The target is the plasmid stabilization protein from Stenotrophomonas.

Target sequence: MAWGRQAIEDRARQLVSAFERAVTLPDPHLFAAALARDNAIESEGDALDGAALYRLDAIKGTFLYATRDGRYLIAYQRTGNDVHIDRVLPTRRHSDGI

Starting binder sequence: MSERELKKQLRDAKKALAALVKLYERAMRDEGGEDEEEVEEVAEADIEEAKEAAAKFKDQNPLIAKAGKLFKSIDDIIEFAKSKAQ

The two are predicted to dock like this:
């Protein structure tokens, strides 16, 4: 399993945006929440690798996974048991609190 | 840049930004009440060291380096902490 460059940049962009809001408002708790969300994104993305062993033997193509908090879509590709994460995109256009 | 290097840069950025937010929280707290664990001896030399470390982080972390607003925000945090450290 691998995280693509754009997916890591997407995560970094979300963190930078949250940092700037946390210090501008100010509200430092916004960055703590963003850290927790990024940890969840990483954990849920890494778990996609194990999901191939559970139910999808020969499926390949591009897929979307909605994170449990409903804030992000993880775009990924499968080739057999290999997973490549391409993007981490917000589910709400121009949403506050992202 | 390899995935391994990008992931390291993301981890380094998370640690650095978290530390800066903690410094900011401590400076904000100095106004009214205080946590006994803080270092009241946050001298201007310590703040300048944090500024230099942040600058080195910017130079060594190209994943985040493109965010010009980020570096302005770091400078603002350091100036705020200096105004409260006294």
């Amino acid at each position: 399993m691998a995280w693509g460059r754009q997916a890591i940049e997407d995560r970094a962009r979300q963190l930078v945006s949250a940092f700037e809001r946390a210090v501008t408002l100010p509200d430092p708790h916004l960055f703590a929440a963003a850290l927790a969300r990024d940890n969840a994104i990483e954990s849920e993305g890494d778990a996609l690798d194990g999901a191939a062993l559970y139910r999808l033997d020969a499926i390949k193509g591009t897929f979307l996974y909605a994170t449990r908090d409903g804030r992000y879509l993880i775009a990924y590709q499968r080739t057999g048991n290999d997973v490549h994460i391409d993007r981490v995109l917000p589910t709400r256009r121009h949403s506050d609190g992202i | 840049m390899s995935e391994r290097e990008l992931k390291k840069q993301l981890r380094d950025a998370k640690k650095a930004l978290a530390a800066l937010v903690k410094l900011y929280e401590r400076a904000m707290r100095d106004e009214g009440g205080e946590d006994e664990e803080e270092v009241e001896e946050v001298a201007e030399a310590d703040i300048e060291e944090a500024k230099e470390a942040a600058a080195k982080f910017k130079d060594q972390n190209p994943l985040i380096a493109k965010a010009g607003k980020l570096f302005k925000s770091i400078d603002d945090i350091i100036e705020f902490a200096k105004s409260k450290a006294q």

All structures and binding outcomes here are computed predictions, not laboratory measurements.

## Mutant 1

Q: If you tried Leu6 to Ile, Leu17 to Met and Leu63 to Ala in the binder, what outcome would you anticipate?

A: A decline in predicted binding. Ile6 keeps the target's Ile8 but loses its Arg5, while Met17 preserves the contacts with target Phe19 and Phe31. Leu63 rests against target Ile8, Glu9 and Ala12, whereas little Ala only grazes Glu9. Thinner nonpolar packing may be the cost. The starting binder remains the working design.

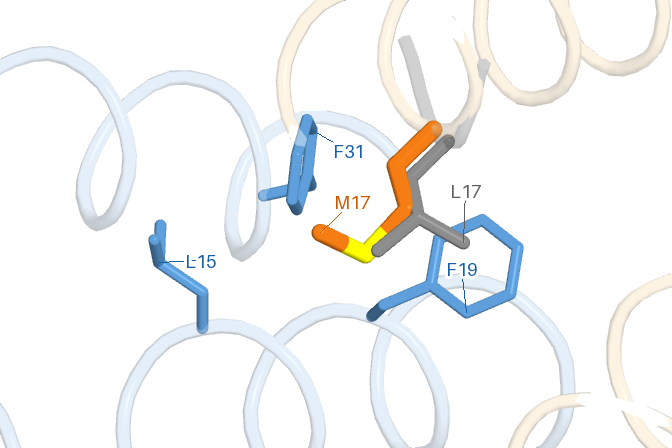
Leu17 to Met beside target Leu15, Phe19 and Phe31, with the old side chain gray, the new one orange and target residues blue. In every panel, a dashed line is a polar contact in that particular model; the description keeps to bonds found in a majority of the models.

## Mutant 2

Q: Does the mutant with Leu17 to Ile, Leu20 to Glu and Met28 to Ile hold the target more tightly?

A: Seemingly not; its predicted grip loosens greatly, and it cannot be placed reliably on the target. The original leucines, in the binder's first helix, both touch target Phe19, and Met28 covers target Pro26 and Pro28. A charge beside an aromatic ring is one plausible problem, but the substitutions cannot be judged separately.

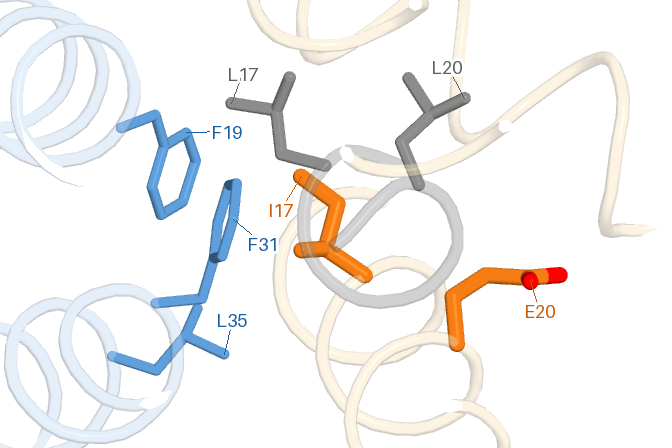
Leu17 to Ile and Leu20 to Glu, with target Phe19, Phe31 and Leu35.

## Mutant 3

Q: Suppose Lys69 to Tyr and Ile77 to Thr were introduced. What would happen to binding?

A: Probably little change, by the prediction, so the working design stays. Tyr69, in a loop, has less contact with target Glu20 than Lys does, and binder Leu70 loses its backbone hydrogen bond to that residue. Thr77 only brushes target Phe19 and Val23, which Ile sits firmly against. These losses appear tolerable together.

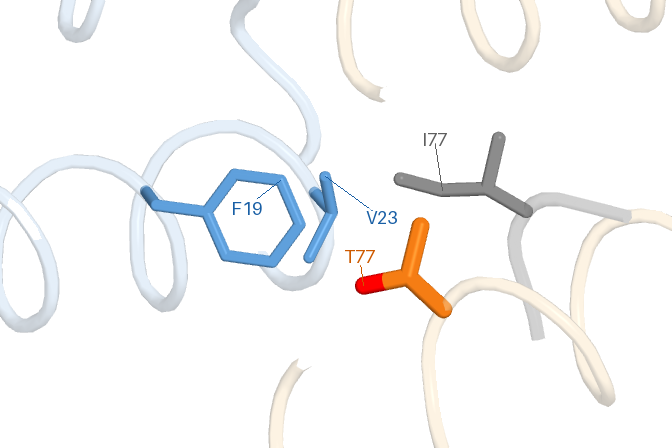
Ile77 to Thr, with target Phe19 and Val23.

## Mutant 4

Q: Is the mutant with Lys7 to Glu and Leu20 to Thr predicted to bind more strongly?

A: No, it appears to bind more weakly. Lys7 lies lightly against target Trp3, Ile8 and Glu42; Glu7 no longer reaches Glu42, perhaps because like charges repel. The shorter, polar Thr20 lets go of target Phe19. The binder also settles differently, and its Glu3 leaves target Ala2 and Trp3.

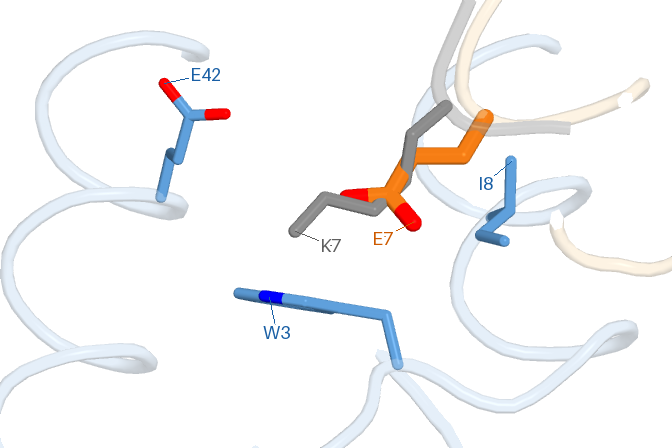
Lys7 to Glu, with target Trp3, Ile8 and Glu42.

## Mutant 5

Q: Is Tyr24 to Trp, together with Ala67 to Asp, harmful or helpful?

A: Very helpful, according to the prediction, and this becomes the working design. Trp24 gives up Tyr's hydrogen bond to the backbone of target Val23, but its larger ring spreads beyond target Val23 and Pro26 to Ala22 and Pro28. In the loop, Ala67 skims target Val16, while Asp67 sits near the like-charged target Glu20. The wider ring contact looks favorable and the charge does not, but neither substitution is tested alone.

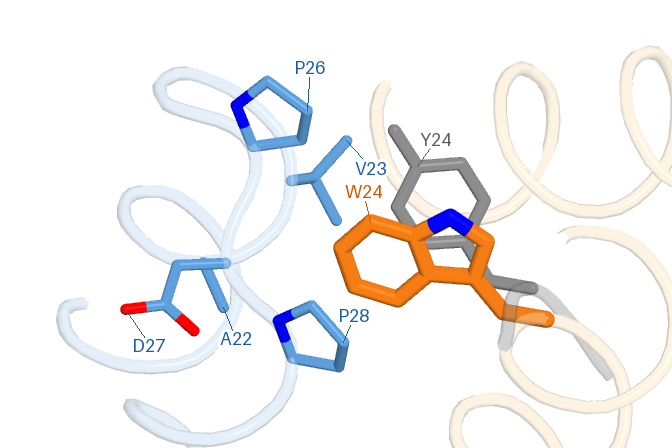
Tyr24 to Trp, with target Ala22, Val23, Pro26, Asp27 and Pro28.

## Mutant 6

Q: If you tried Glu25 to Tyr and Met28 to Phe, what would you expect?

A: A steep decline in predicted binding. Tyr25 touches target Pro28 just as Glu does, while Phe28 moves from that proline to target Pro26. Binder Trp24 loses target Ala22 and Pro28. Extra rigid rings may crowd this end of the first helix.

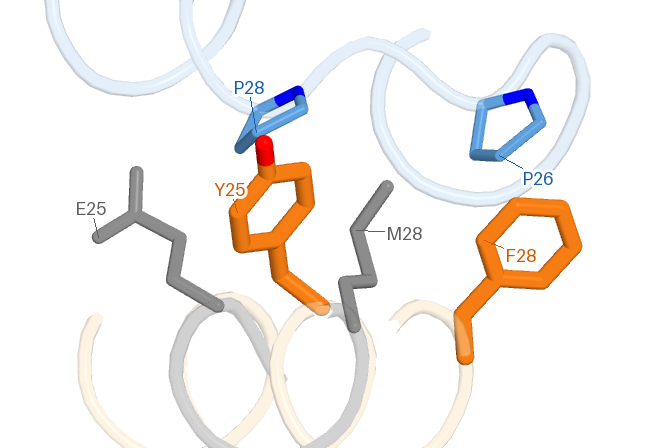
Glu25 to Tyr and Met28 to Phe, with target Pro26 and Pro28.

## Mutant 7

Q: Does the mutant with Trp24 to Tyr, Asp30 to Ala and Ile64 to Val grip more tightly?

A: Seemingly not; its modelled grip stays similar, and the working design keeps Trp24. Tyr24 covers only target Val23 and Pro26, position 30 stays out of contact, and the shorter Val64 eases away from target Val16. Binder Leu20 regains target Phe19, which may compensate. Trp's wider reach therefore looks dispensable.

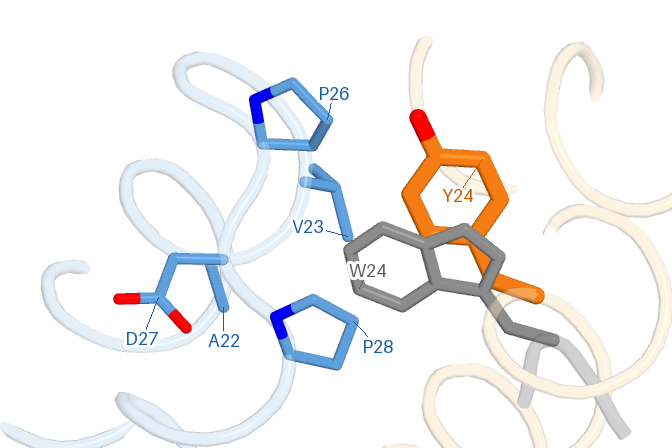
Trp24 to Tyr, with target Ala22, Val23, Pro26, Asp27 and Pro28.

## Mutant 8

Q: Suppose Leu6 to His and Ile77 to Trp were introduced. How would binding respond?

A: It is predicted to weaken sharply. His6 keeps target Arg5 and Ile8 and adds a hydrogen bond to Arg5. Trp77 leaves target Val23 and lies against Leu15, Val16, Phe19 and Phe31, with the binder repositioned. The big ring may fit only by displacing the rest of the interface.

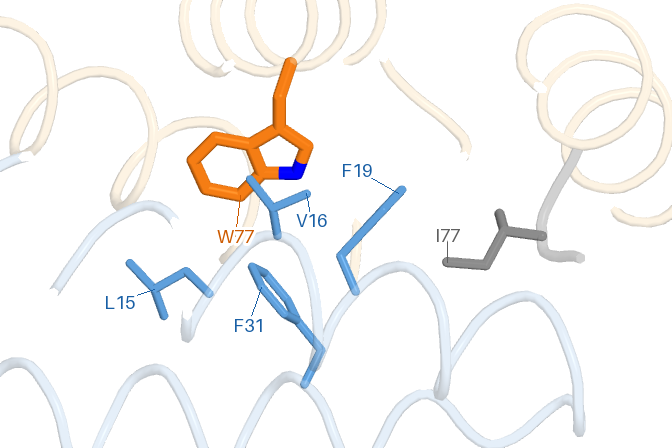
Ile77 to Trp, with target Leu15, Val16, Phe19 and Phe31, and the old binder laid onto the new pose.

## Mutant 9

Q: Is the mutant with Lys7 to Gln and Ser73 to Asp predicted to bind more strongly?

A: No, more weakly. Gln7 firms up Lys's light contacts, leaning on target Trp3 and hydrogen-bonding to target Glu42, but binder Glu3 loses its hold on target Ala2 and Trp3. Asp73 keeps Ser's neighbors, target Phe19 and Val23, and its charge may suit that nonpolar patch poorly.

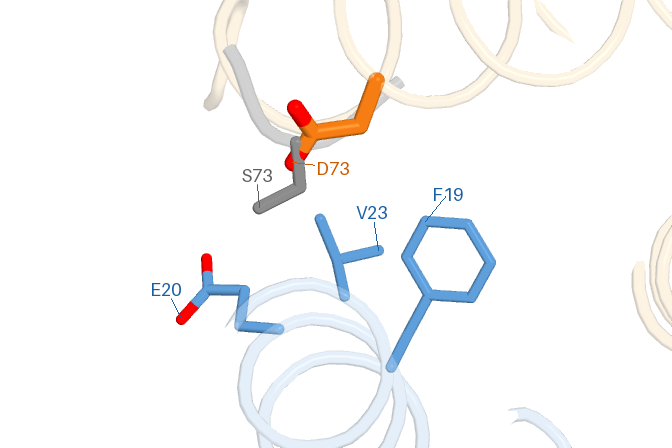
Ser73 to Asp, with target Phe19, Glu20 and Val23.

## Mutant 10

Q: Is Leu63 to Tyr, with Asp76 to Thr, harmful or helpful?

A: Harmful, the prediction suggests. Tyr63, in the third helix, keeps target Glu9 but loses Leu's contact with target Ala12. Thr76 sits closer against target Val23 than Asp does. Like Ala earlier, Tyr may fit position 63 less well than Leu, though each comes with other substitutions.

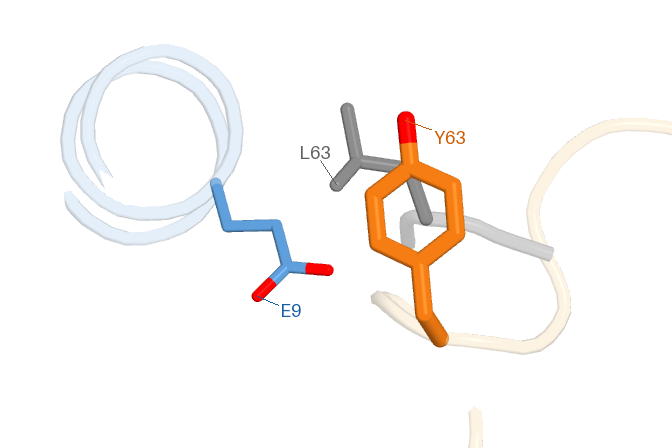
Leu63 to Tyr, with target Glu9 and the old binder laid onto the new pose.

## Mutant 11

Q: If you tried Glu3 to Leu, Ala18 to Tyr and Lys69 to Pro, what would you anticipate?

A: A large predicted decline. Leu3 trades target Ala2 and Trp3 for Gly4 and Arg5, and cannot make Glu's hydrogen bond to the Trp3 backbone. Pro69 abandons target Glu20. Tyr18 presses on target Leu35, which Ala only skims, while binder Leu17 and Val21 lose target Phe19. Its bulk may prop the helices apart.

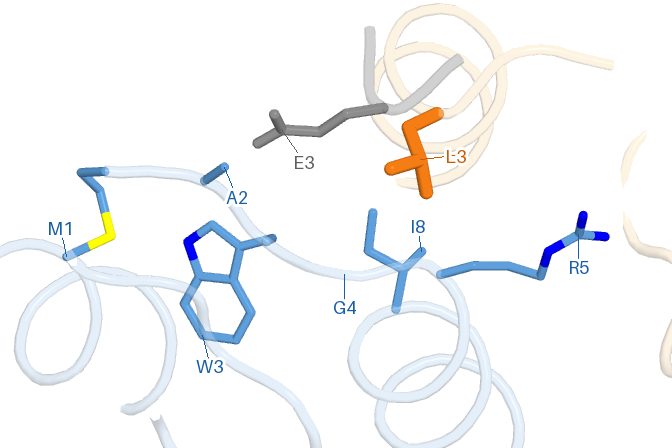
Glu3 to Leu, with target Met1, Ala2, Trp3, Gly4, Arg5 and Ile8.

## Mutant 12

Q: Does the mutant with Lys7 to Trp, Ala18 to Thr and Lys69 to Tyr hold on more tightly?

A: Seemingly not; its computed grip is much looser. Trp7 makes fuller contact than Lys with target Trp3 and Glu42, Thr18 grazes target Leu35, and Tyr69 adds target Val23 alongside Glu20. As with the other replacements of Lys7, binder Glu3 leaves target Trp3. That may matter, but the contacts do not explain so large a drop.

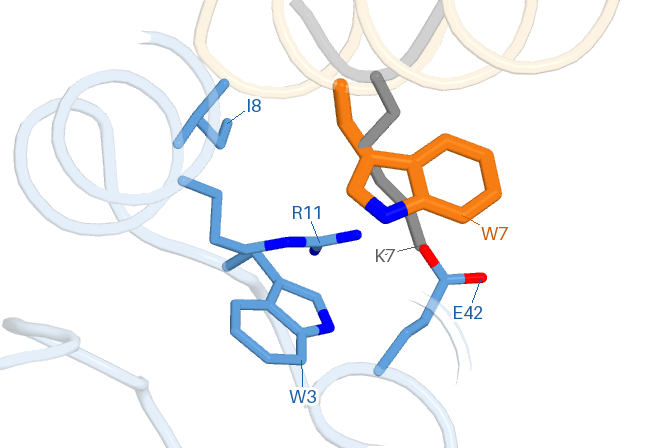
Lys7 to Trp, with target Trp3, Ile8, Arg11 and Glu42.

## Mutant 13

Q: Suppose Lys14 to Arg, Leu17 to Ile and Lys69 to His were introduced. What would happen?

A: Predicted binding falls steeply, and no dependable arrangement emerges. Lys14 lies along target Leu15 and Leu35, forms a salt bridge with target Asp38 and hydrogen-bonds to target Asn39. Bulkier Arg may fit poorly there, near the positive target Arg11. However, Ile17 also appears in the earlier mutant that could not be placed, and the effect of His69 by target Glu20 is unknown.

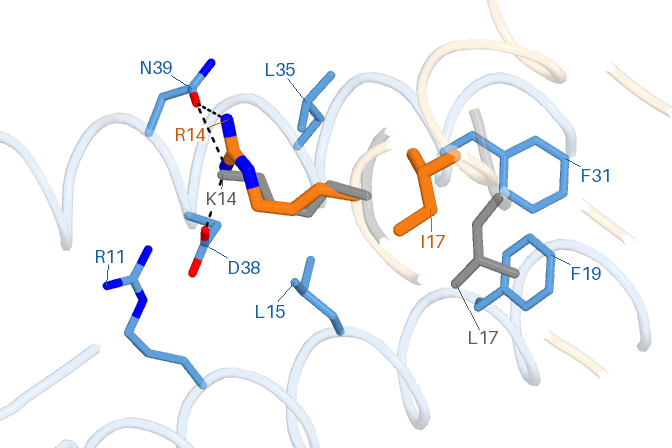
Lys14 to Arg and Leu17 to Ile, with target Arg11, Leu15, Phe19, Phe31, Leu35, Asp38 and Asn39.

## Mutant 14

Q: Is the mutant with Ala16 to Ser, Trp24 to Tyr and Asp67 to Met predicted to bind more strongly?

A: Yes, it appears to, and it becomes the working design. Position 16 stays clear of the target. Tyr24 gives up target Ala22 and Pro28 but restores the hydrogen bond to the target's Val23 backbone. Met67 removes the like-charge pairing with target Glu20 and stretches across target Glu9, Ala12, Arg13 and Val16. Since the earlier return to Tyr24 brought no gain, this long nonpolar side chain is the likeliest contributor, though it is not isolated.

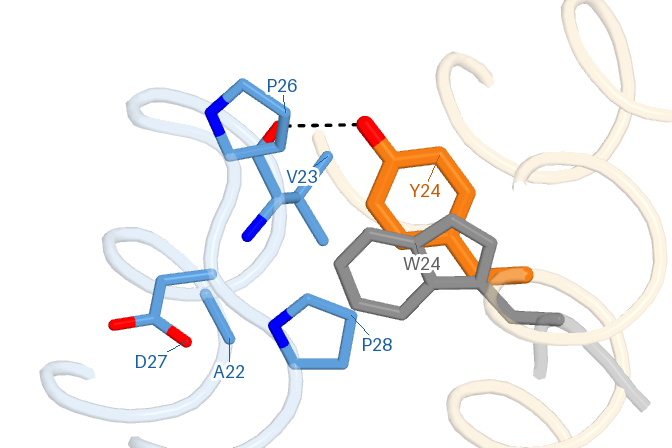
Trp24 to Tyr, with target Ala22, Val23, Pro26, Asp27 and Pro28.

## Mutant 15

Q: Are Leu10 to Ile, Lys56 to Leu and Lys69 to Glu together harmful or helpful?

A: Very harmful in the prediction, which leaves the binder's placement uncertain. Leu10 nestles among target Ile8, Arg11 and Ala12, where Ile's branching near the backbone might fit badly. Position 69 makes a backbone hydrogen bond with target Glu20, so Glu there could bring repulsion. Lys56 has no lasting target contact.

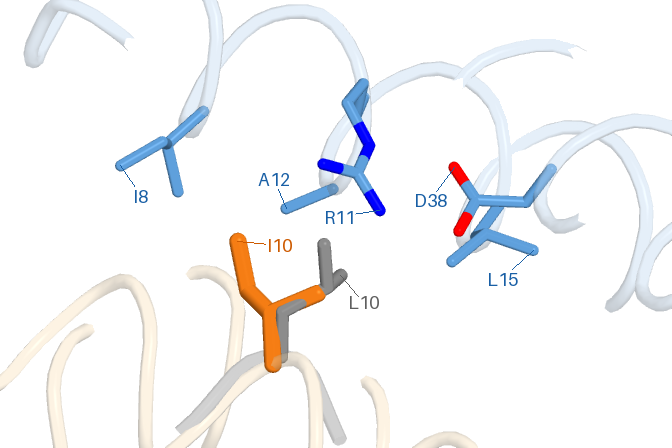
Leu10 to Ile, with target Ile8, Arg11, Ala12, Leu15 and Asp38.

## Mutant 16

Q: If you tried Leu17 to Glu and Ile77 to Tyr, what outcome would you expect?

A: A severe predicted decline, without a trustworthy bound structure. Leu17 contacts target Phe19 and Phe31, and Ile77 contacts target Phe19 and Val23. Burying a charge at one position and adding a large ring at the other could each disrupt this nonpolar center.

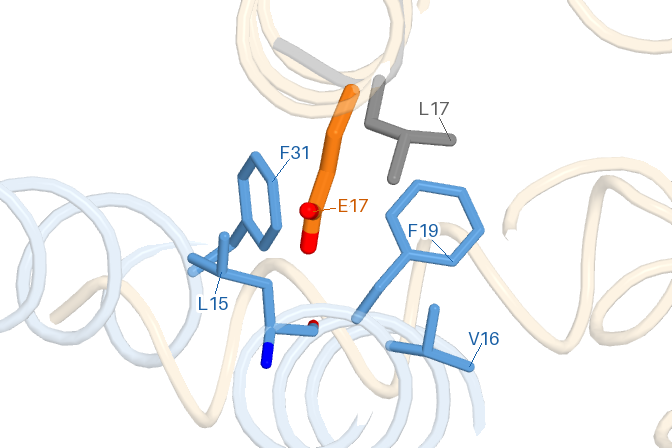
Leu17 to Glu, with target Leu15, Val16, Phe19 and Phe31, and the mutant laid onto the earlier design's pose.

## Mutant 17

Q: Does the mutant with Lys51 to Val and Ala55 to Lys hold the target more tightly?

A: Seemingly not; its predicted grip loosens markedly. Neither position, both in the second helix, has lasting target contact before or after. Yet binder Lys69 and Leu70 lose their backbone hydrogen bonds to target Glu20, and binder Met28 loses target Pro28. The effect looks indirect, perhaps acting through the binder's own fold.

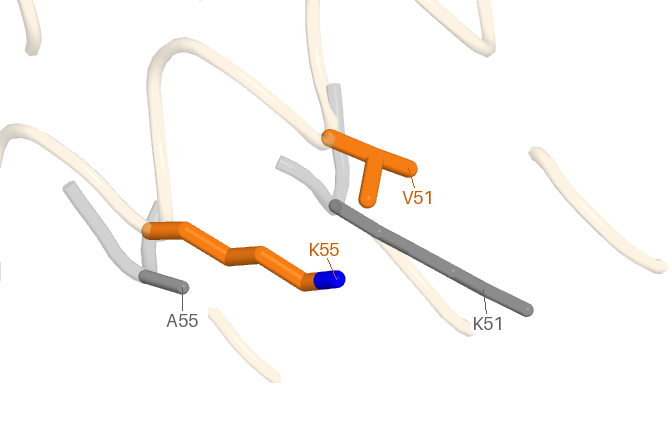
Lys51 to Val and Ala55 to Lys, with no target residue close enough to be drawn.

## Mutant 18

Q: Suppose Leu17 to Ala, Ala18 to Ile and Ile77 to Leu were introduced. What would happen to binding?

A: It is predicted to weaken greatly. Ala17 keeps target Phe19 but swaps Phe31 for Leu35, which the enlarged Ile18 also presses against. Leu77 moves from target Phe19 and Val23 to Pro26 and Pro28 as the binder adopts a different position. Redistributing bulk seems to spoil the fit even when every side chain stays nonpolar.

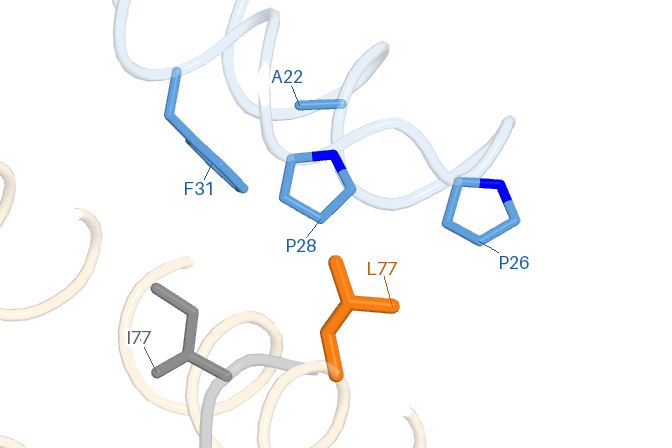
Ile77 to Leu, with target Ala22, Pro26, Pro28 and Phe31, and the old binder laid onto the new pose.

## The final design

Mutant 14 is the best overall, with a confidently modelled interface and far better predicted binding than the start. Its net substitutions are Ala16 to Ser and Ala67 to Met.

Final sequence: MSERELKKQLRDAKKSLAALVKLYERAMRDEGGEDEEEVEEVAEADIEEAKEAAAKFKDQNPLIAKMGKLFKSIDDIIEFAKSKAQ

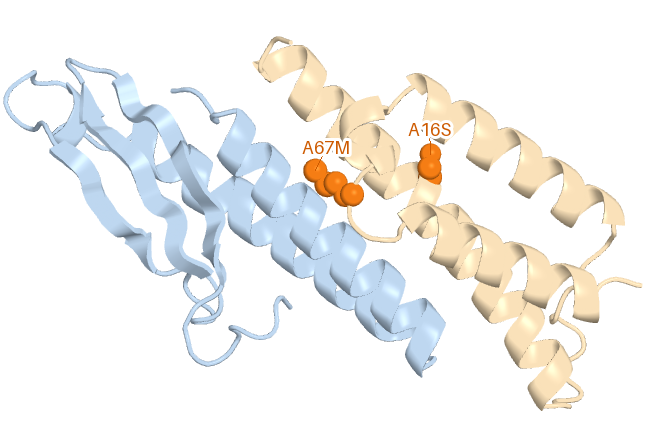
The final complex, with the target pale blue, the binder pale orange and side chains that differ from the start as orange spheres.

## What this target wants

The predictions favor a close nonpolar fit around target Phe19, supplied by binder Leu17, Leu20, Val21, Leu70, Ile74 and Ile77, with a small, uncharged Ser73 alongside. Every mutant replacing Leu17 fares worse, while Thr is tolerated at 77 in one pairing. Binder position 24 suits Tyr or Trp against target Val23 and Pro26, with flexible Met28 nearby. Binder Leu6, Leu10 and Met67 cover the target helix from Arg5 to Val16.

The favored polar anchors are binder Glu3 to the target's Trp3 backbone, binder Lys14 to target Asp38 and Asn39, and the backbone of binder positions 69 and 70 to target Glu20.

The predictions argue against charges near target Phe19, large rings at binder positions 25, 28 and 77, added bulk at 18, and replacing binder Lys7 or Leu63. These cautions come from combined substitutions, so each is an inference. Even positions away from the interface can matter, and extra contacts at one site often come with losses elsewhere.